Engineer: How does a nanobody grip a surface made of acidic side chains, polar amides, exposed backbone and only a little hydrophobic area? That is the problem posed by this site on a bacterial DUF4375 domain-containing protein.

The target sequence is MNKLDAQSVIEELEAEINNGGLDQYFTNSAGDRAHQAVRALRAVRAEHTATIIERAIAKFPNALVPGERDLRLDILEDLSPHGDLFAAEDAAFLEYRDDLAGLVAAYLERT

The starting nanobody is QVQLQESGGGLVQAGGSLRLSCAASGNTDSILRTGWYRQAPGKEREFVAAILRTGKLVYADSVKGRFTISRDNAKNTVYLQMNSLKPEDTAVYYCASNSLRYWGQGTQVTVSS

A model of the two together, with the target as the first chain:
Amino acid sequence: MNKLDAQSVIEELEAEINNGGLDQYFTNSAGDRAHQAVRALRAVRAEHTATIIERAIAKFPNALVPGERDLRLDILEDLSPHGDLFAAEDAAFLEYRDDLAGLVAAYLERT
Amino acid sequence: QVQLQESGGGLVQAGGSLRLSCAASGNTDSILRTGWYRQAPGKEREFVAAILRTGKLVYADSVKGRFTISRDNAKNTVYLQMNSLKPEDTAVYYCASNSLRYWGQGTQVTVSS
Repeated sequence: MNKLDAQSVIEELEAEINNGGLDQYFTNSAGDRAHQAVRALRAVRAEHTATIIERAIAKFPNALVPGERDLRLDILEDLSPHGDLFAAEDAAFLEYRDDLAGLVAAYLERT
Repeated sequence: QVQLQESGGGLVQAGGSLRLSCAASGNTDSILRTGWYRQAPGKEREFVAAILRTGKLVYADSVKGRFTISRDNAKNTVYLQMNSLKPEDTAVYYCASNSLRYWGQGTQVTVSS
């Protein structure tokens, strides 16, 4: 994965969660790259955060987040009609067990 | 550029209530979200609750139904109403904003049995 792509994907994920949580992340275009975000998190060694996002993804049918936003929204309306499906993952992410900014910075310097 | 100040801590009997305040000053326009964290002696820091930029509320499972976070934008202040307090809620409570970039000094909450 390109270093700038990994940085971009992680920063977009973080911004969406801090604004409106994972429900907002999957609703917005940032959610098109959900599987790429997990790969980016593992590449920078943000293992706690990667596990949290995988748990959220596992709630989608077959653990597959559609890249097509309209299809993804239809699934979310069915799975999360009250917008609270990802409450546990939002809380876990906001724990910040991984120093995301530091890990991304180290990753960019390594490679 | 952002200063956070907690207040409202103290000693309370189990089952009691306290309200914590987190007042922000400085460049408050840069605040994306505000959260409460706590740390008891010998334990790791624990997430308690946050109010996100959009107003969405997030709670740790351990405090759901007992704690309520709210925001007064006119005062640049976030509140944590803590009800039905238990001895295990004893900790120093901190408010923090953004990716934990800005922190307050902490306020002690002690719940006696």

Numbering is sequential along each chain, rather than by an antibody scheme.

Analyst: None of these binders has been made or assayed; structures and outcomes alike are computed. In the starting model, the binder's CDR2 lies against target Asn18, Asn19, Gly20 and Asp90, its framework meets Ala91, Leu94 and Glu95, and CDR3 reaches Glu14 and Tyr96. Every replacement is in the binder. Each candidate is compared with the parent sequence, the best so far, and only an improvement is carried forward.

Engineer: Take Leu52 to Phe and Arg53 to Gln, in CDR2. Leu52 rests on target Asn18, Asn19 and Gly20; Arg53 touches Asn19 and bonds backbone to backbone with Asn18. Does this reduce affinity?

Analyst: Yes, the predicted drop is large. The model cannot place this binder reliably, so there are no contacts to explain the loss or assign blame.

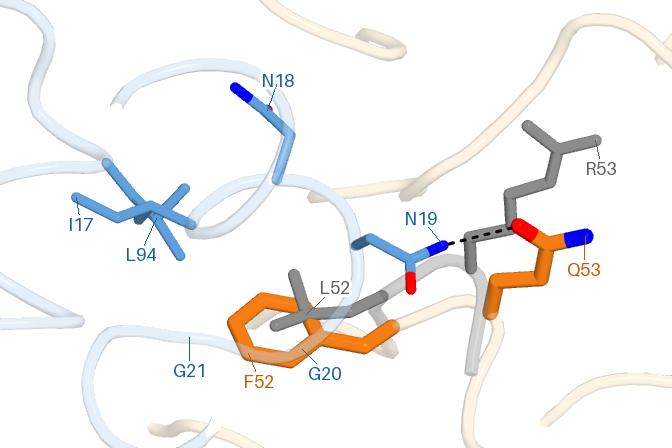
Binder Leu52 to Phe and Arg53 to Gln near target Asn18, Asn19 and Gly20, with old side chains gray, new ones orange and target residues blue. These views use one predicted model apiece and draw its polar contacts as dashes; the text goes by what most predictions agree on, which may be fewer bonds.

Engineer: Now Arg33 to His in CDR1, with Lys56 to Arg in CDR2. Arg33 hydrogen-bonds to target Asn18 and touches Leu94; Lys56 forms a salt bridge with Asp90. I need something at least as good as the parent sequence. Does this qualify?

Analyst: Yes, it is predicted to surpass it, and becomes the parent sequence. His33 keeps the Asn18 bond but leaves Leu94. Arg56 trades Asp90 for a hydrogen bond to the target's Gly83 backbone, and binder Thr54 gains contact with Gly20. The loop may sit more snugly, though neither replacement can claim the gain alone.

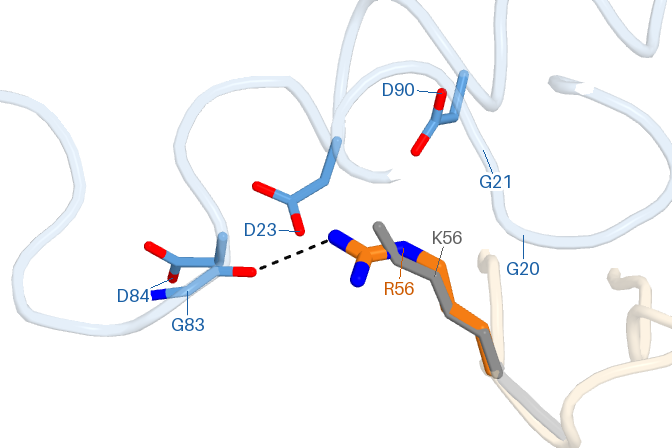
Binder Lys56 to Arg near target Asp23, Gly83 and Asp90.

Engineer: Would Leu32 to Met and Thr54 to Ile hurt binding? Leu32, in CDR1, touches target Asn18. Thr54 lies against Asn19 and Gly20, bonding to the Asn19 backbone through both its hydroxyl and its own backbone.

Analyst: No, they are predicted to help, and both are carried forward. Met32 still touches Asn18, while Ile54 keeps the packing and backbone bond without the hydroxyl. The contacts do not explain the gain.

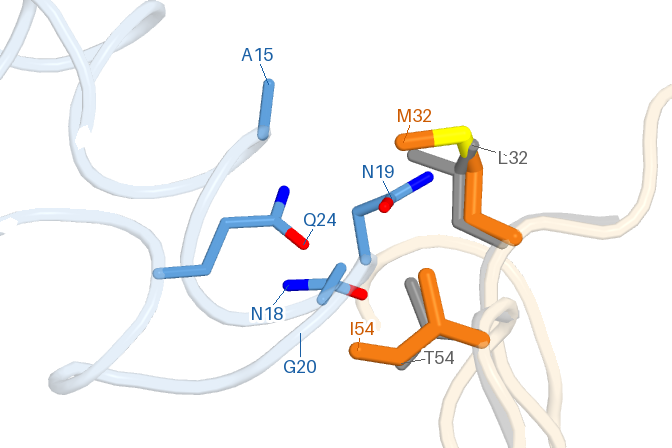
Binder Thr54 to Ile and Leu32 to Met near target Ala15, Asn18, Asn19 and Gly20.

Engineer: Next are Arg56 to Glu and, in CDR3, Leu100 to Val. Arg56 now pairs with target Asp23 and bonds to the Gly20 and Gly83 backbones; Leu100 rests on Tyr96. Does affinity fall?

Analyst: Yes, sharply in the prediction. Glu56 loses those interactions and brings a negative charge close to Asp90. Repulsion is a likely cause, though the shorter Val100, still on Tyr96, may contribute.

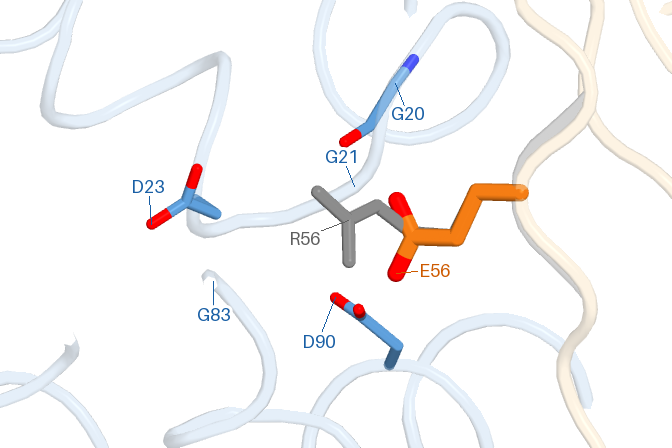
Binder Arg56 to Glu near target Asp23, Gly83 and Asp90.

Engineer: Consider Leu52 to Glu with Ser99 to Gln. Leu52 covers target Asn18 and Gly20; Ser99, in CDR3, hydrogen-bonds to Glu14 and Tyr96. Does this clear the parent sequence's bar?

Analyst: No, it is predicted to fall far short, and no dependable bound structure emerges. Another carboxylate may be unwelcome at an acidic site, but that is only inference.

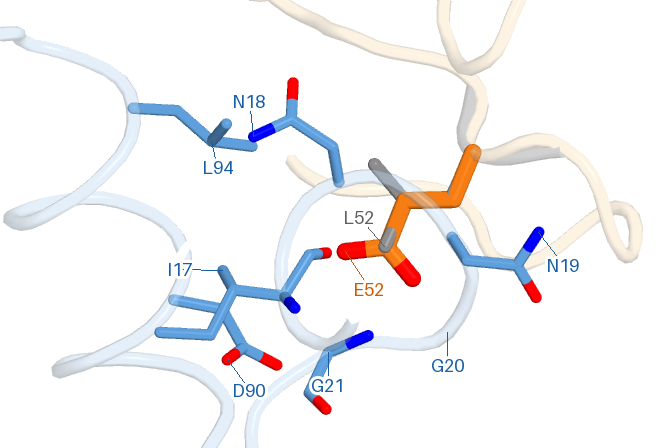
Binder Leu52 to Glu near target Asn18, Gly20 and Asp90.

Engineer: Would His33 to Tyr and Ser99 to Ala hurt? His33 hydrogen-bonds to target Asn18, and Ser99 to Glu14 and Tyr96.

Analyst: No, the prediction shows no real effect, so the parent sequence stays. Those bonds disappear, but Tyr33 lies against Asn18 and Leu94, Ala99 touches Tyr96, and binder Tyr37 gains contact with Leu94. Either the packing compensates or the bonds were worth little.

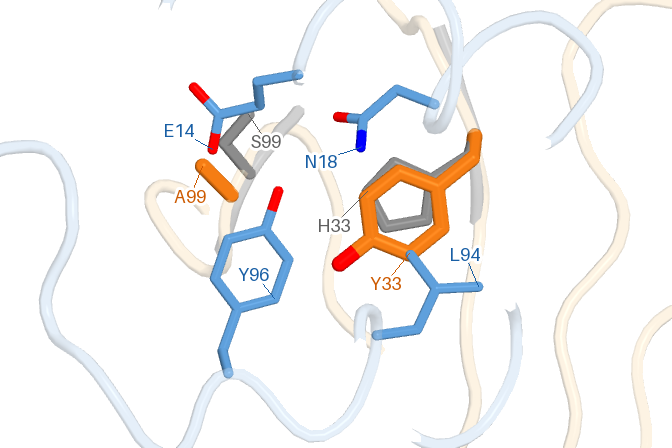
Binder Ser99 to Ala and His33 to Tyr near target Glu14, Asn18, Leu94 and Tyr96.

Engineer: Does Leu52 to Gln with Arg53 to Ser lower affinity? Leu52 sits on target Asn18 and Gly20, and Arg53 has a backbone bond with Asn19.

Analyst: Yes, the computed loss is large. Yet Gln52 keeps its packing and bonds to the target's Ile17 backbone, and Ser53 makes backbone bonds with Asn18 and Asn19. Stripping water from an amide, or losing a positive charge, may cost more than the new bonds return.

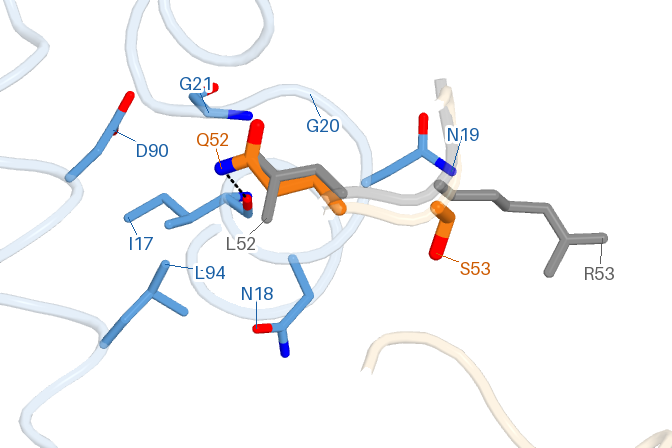
Binder Leu52 to Gln and Arg53 to Ser near target Ile17, Asn18, Asn19 and Gly20.

Engineer: Take Leu52 to Phe with Ser99 to Phe, changing the contacts with target Asn18 and Gly20 and the bonds to Glu14 and Tyr96, respectively. Is this at least as good as the parent sequence?

Analyst: Yes, it is predicted to match it, without displacing it. Phe52 spreads across target Asn18 to Gly21, Asp90 and Leu94, and Phe99 lies on Glu14, Ala15 and Asn18. Binder Ile54 loses Asn19, however, and Arg56 switches from Asp23 to Asp90. Gains and losses seem to cancel, so Phe52 can fit in some settings.

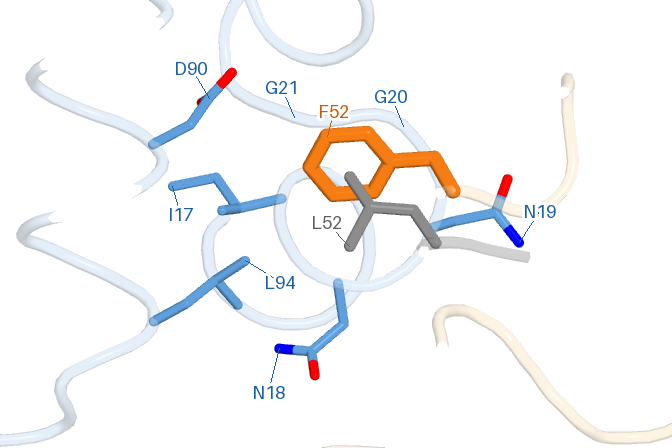
Binder Leu52 to Phe near target Asn18, Gly20, Asp90 and Leu94.

Engineer: Would His33 to Tyr with Ile54 to Thr hurt? His33 bonds to target Asn18; Ile54 lies against Asn19 and Gly20.

Analyst: No, the expected effect is negligible, and neither is kept. Tyr33 again exchanges the Asn18 bond for contact with Leu94, and Thr54 restores the hydroxyl bond to the Asn19 backbone. Both positions appear to accept different chemistries.

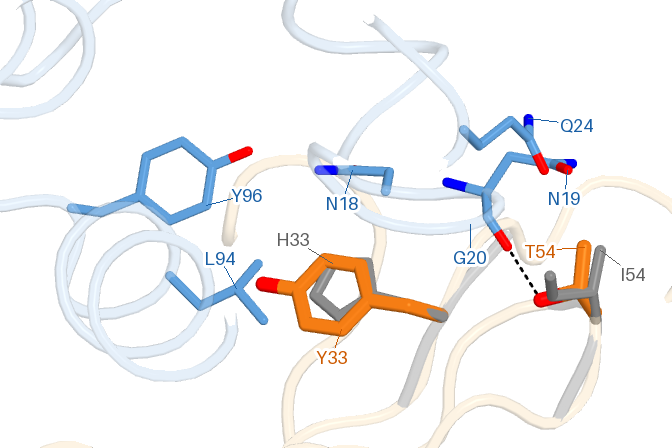
Binder Ile54 to Thr and His33 to Tyr near target Asn18, Asn19, Gly20 and Leu94.

Engineer: Now Leu52 to Ile and Tyr59 to Arg, in CDR2. Leu52 contacts target Asn18 and Gly20, while Tyr59 only grazes Ala91. Is affinity reduced?

Analyst: Yes, greatly, according to the model. Ile52 keeps Gly20 but loses Asn18, Arg59 remains peripheral, and binder Arg56 gains a salt bridge with Asp90. Isoleucine branches nearer the backbone than leucine and may fit poorly, although Arg59 cannot be ruled out.

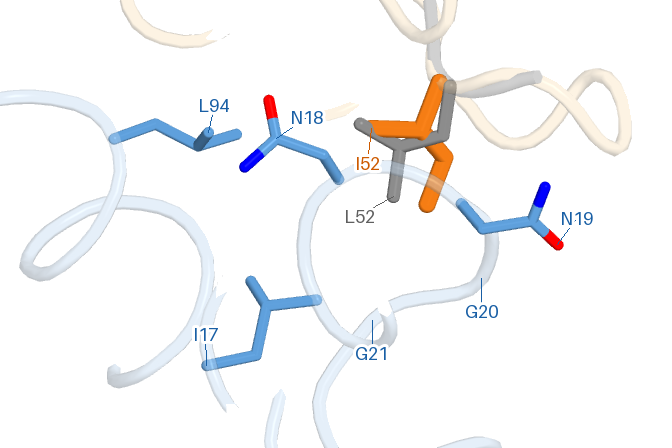
Binder Leu52 to Ile near target Asn18, Asn19 and Gly20.

Engineer: What about Ile54 to Met and Leu100 to Val? Ile54 touches target Asn19 and Gly20, and Leu100 touches Tyr96. Does this candidate meet the bar?

Analyst: No, it is predicted to fall short. Met54 holds Asn19 but loses Gly20, while Val100 stays on Tyr96. Poorer coverage at either spot could be responsible.

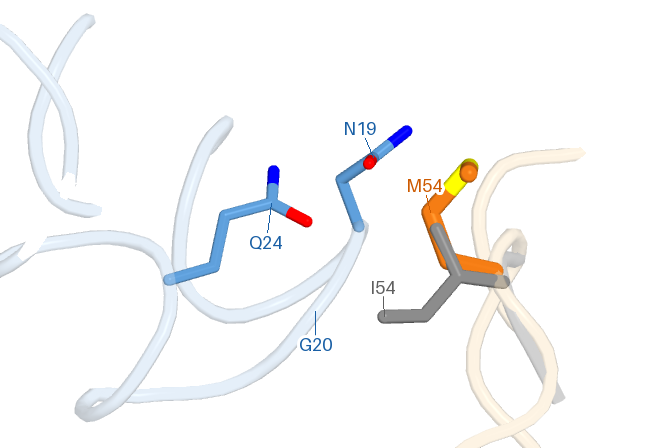
Binder Ile54 to Met near target Asn19, Gly20 and Gln24.

Engineer: Would His33 to Met and Ser99 to Gly hurt binding? His33 hydrogen-bonds to target Asn18, and Ser99 to Glu14 and Tyr96.

Analyst: No, they are expected to help, and this becomes the parent sequence. Met33 rests on Asn18, the Gly99 backbone bonds to Asn18, and binder Arg101 gains a salt bridge with Glu14. Glycine may let CDR3 settle differently, though Met33 could share the credit.

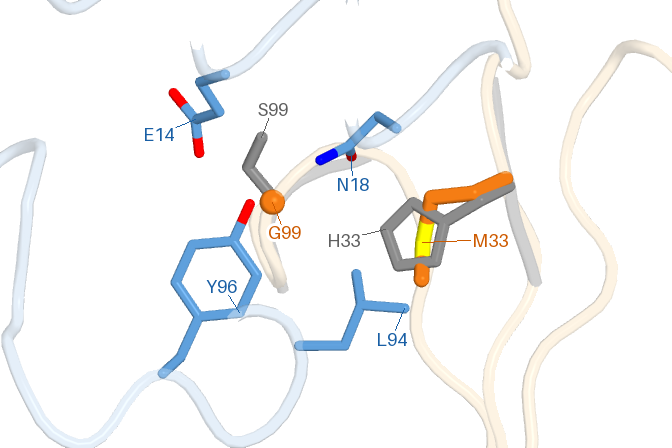
Binder Ser99 to Gly and His33 to Met near target Glu14, Asn18 and Tyr96.

Engineer: Next, Leu52 to Ile with Gly99 to Ser. Leu52 now spans target Asn18, Asn19 and Gly20, and Gly99 bonds to Asn18. Does affinity drop?

Analyst: Yes, the predicted decline is steep. Ser99 keeps the backbone bond and reaches Glu14, but Ile52 loses Asn19. In the binder's framework, Arg45 and Phe47 lose their bonds to Glu95, and Phe47 leaves Ala91. Earlier parent sequences carry Ser99, so suspicion leans toward Ile52, perhaps through a shift of the whole binder.

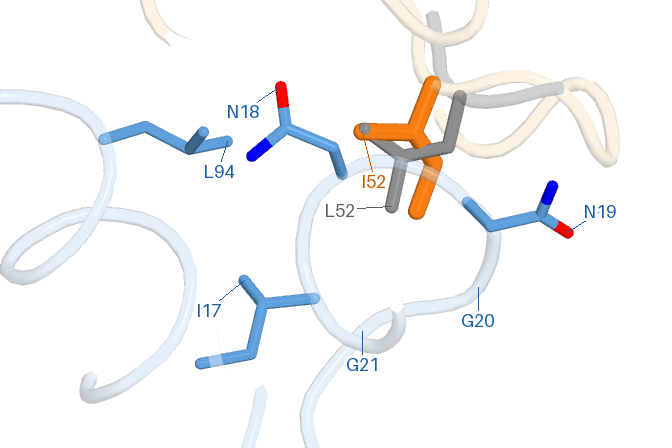
Binder Leu52 to Ile near target Asn18, Gly20 and Leu94.

Engineer: In CDR3, take Asn98 to Thr and Leu100 to Gln. Asn98 just brushes target Asn18; Leu100 lies on Tyr96. Does this measure up to the parent sequence?

Analyst: Yes, it is a predicted tie, so the parent sequence stands. Thr98 remains marginal. Gln100 stays on Tyr96 and bonds to the Glu95 backbone, while binder Arg45 loses its bonds to the Glu95 and Tyr96 backbones. That looks like an even exchange.

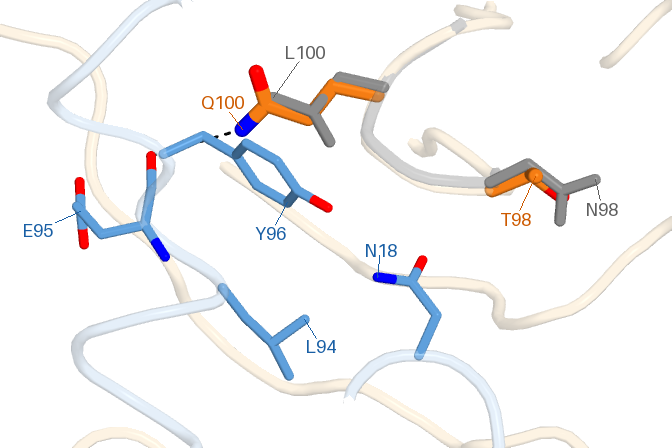
Binder Leu100 to Gln and Asn98 to Thr near target Asn18, Glu95 and Tyr96.

Engineer: Would Ile54 to Thr and Arg56 to Lys hurt? Ile54 covers target Asn19 and Gly20; Arg56 engages Asp23 and the Gly20 and Gly83 backbones.

Analyst: No, modelled binding is about the same, and neither is adopted. Thr54 adds its hydroxyl bond to Asn19 and stays on Gly20. Lys56 keeps Gly83 and pairs with Asp90. A positive charge here can apparently use either aspartate.

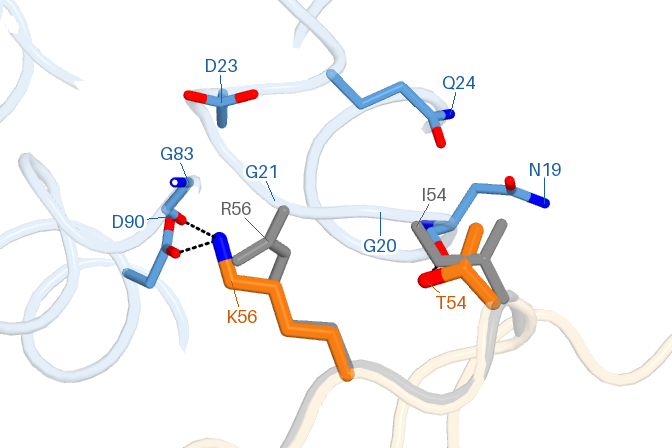
Binder Arg56 to Lys and Ile54 to Thr near target Asn19, Asp23, Gly83 and Asp90.

Engineer: Does Leu52 to Thr with Arg101 to Trp weaken binding? Leu52 rests on target Asn18 through Gly20, and Arg101, in CDR3, pairs with Glu14.

Analyst: Yes, it is predicted to. Thr52 keeps the packing and bonds to the Asn19 backbone, but Trp101 finds no lasting partner, and binder Met32 leaves Ala15 and Asn18. The missing salt bridge and looser CDR1 are both plausible causes.

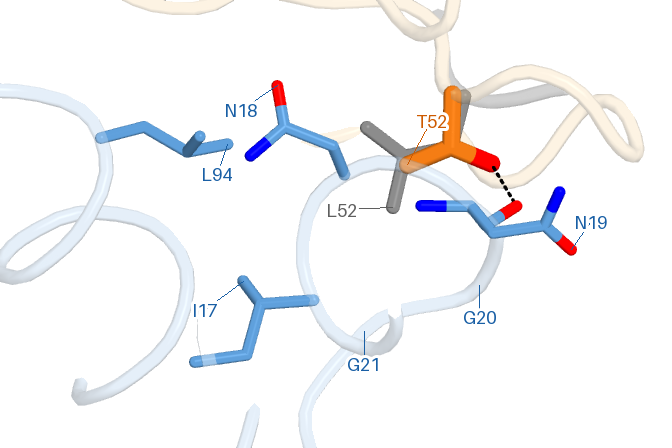
Binder Leu52 to Thr near target Asn18, Asn19 and Gly20.

Engineer: Consider Met33 to Leu and, in CDR2, Val58 to Ala. Met33 touches target Asn18; Val58 sits against Asp90, Ala91 and Leu94. Does this clear the bar?

Analyst: No, its computed binding falls short. Leu33 keeps Asn18 and adds Leu94, but Ala58 only skims Leu94. Alanine is probably too small to cover this hydrophobic patch.

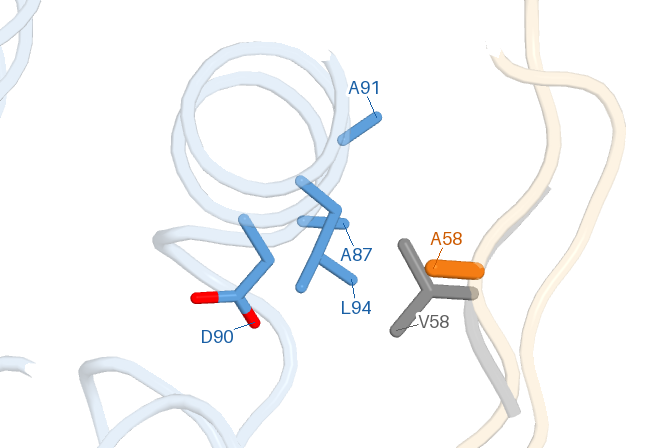
Binder Val58 to Ala near target Asp90, Ala91 and Leu94.

Engineer: Would Arg53 to Lys and Arg56 to Lys hurt? Arg53 has its backbone bond with target Asn19; Arg56 engages Asp23, Gly20 and Gly83.

Analyst: No, the prediction is essentially unchanged, and the parent sequence remains. Lys53 makes backbone bonds with Asn18 and Asn19, while Lys56 holds Gly83 and Asp90. Both retain their charge, which may explain the tolerance.

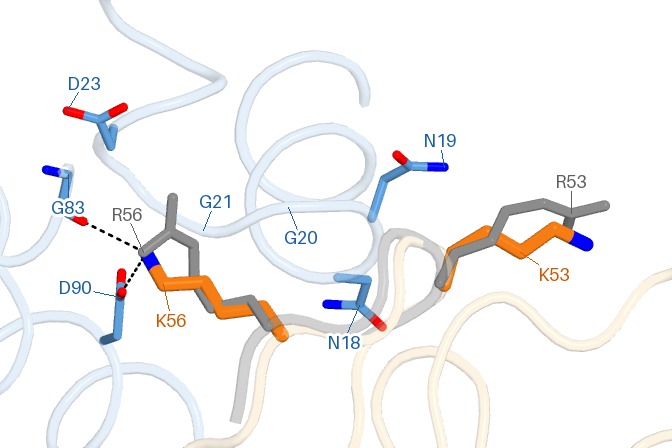
Binder Arg56 to Lys and Arg53 to Lys near target Asn19, Asp23, Gly83 and Asp90.

Engineer: Which design is best overall?

Analyst: The one carrying Leu32 to Met, Arg33 to Met, Thr54 to Ile, Lys56 to Arg and Ser99 to Gly. It is predicted to bind far better than the start, with a confidently modelled interface.

Its sequence is QVQLQESGGGLVQAGGSLRLSCAASGNTDSIMMTGWYRQAPGKEREFVAAILRIGRLVYADSVKGRFTISRDNAKNTVYLQMNSLKPEDTAVYYCASNGLRYWGQGTQVTVSS

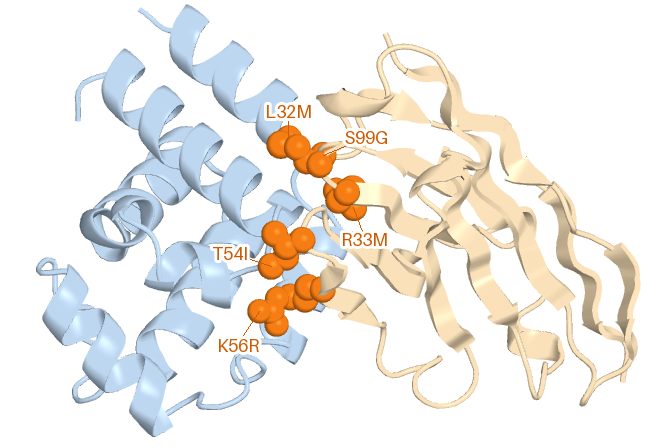
The final complex, with the target pale blue, the binder pale orange and side chains that differ from the start as orange spheres.

Engineer: What does this target want from a binder?

Analyst: The predictions favor close coverage of target Asn18, Asn19 and Gly20, with leucine at binder position 52, backbone bonds from 53 and 54, and isoleucine or threonine at 54. They favor arginine or lysine at 53 and 56, the latter facing Asp23 or Asp90, and Arg101 beside Glu14. Methionines at 32 and 33 and Gly99 surround Asn18 in the best design.

Binder Val58 and Phe47 cover target Ala91 and Leu94, while Tyr37 and Arg45 bond to the backbone from Leu94 to Tyr96; those three framework residues are never varied. Leucine or glutamine at 100 suits Tyr96.

Replacements come in pairs, so individual blame is tentative. Still, the predictions argue against acidic residues at 52 or 56, isoleucine or polar side chains at 52, shortening 58 or 100, and giving up the charge at 101. They also discourage adding a hydrogen bond at the expense of fit.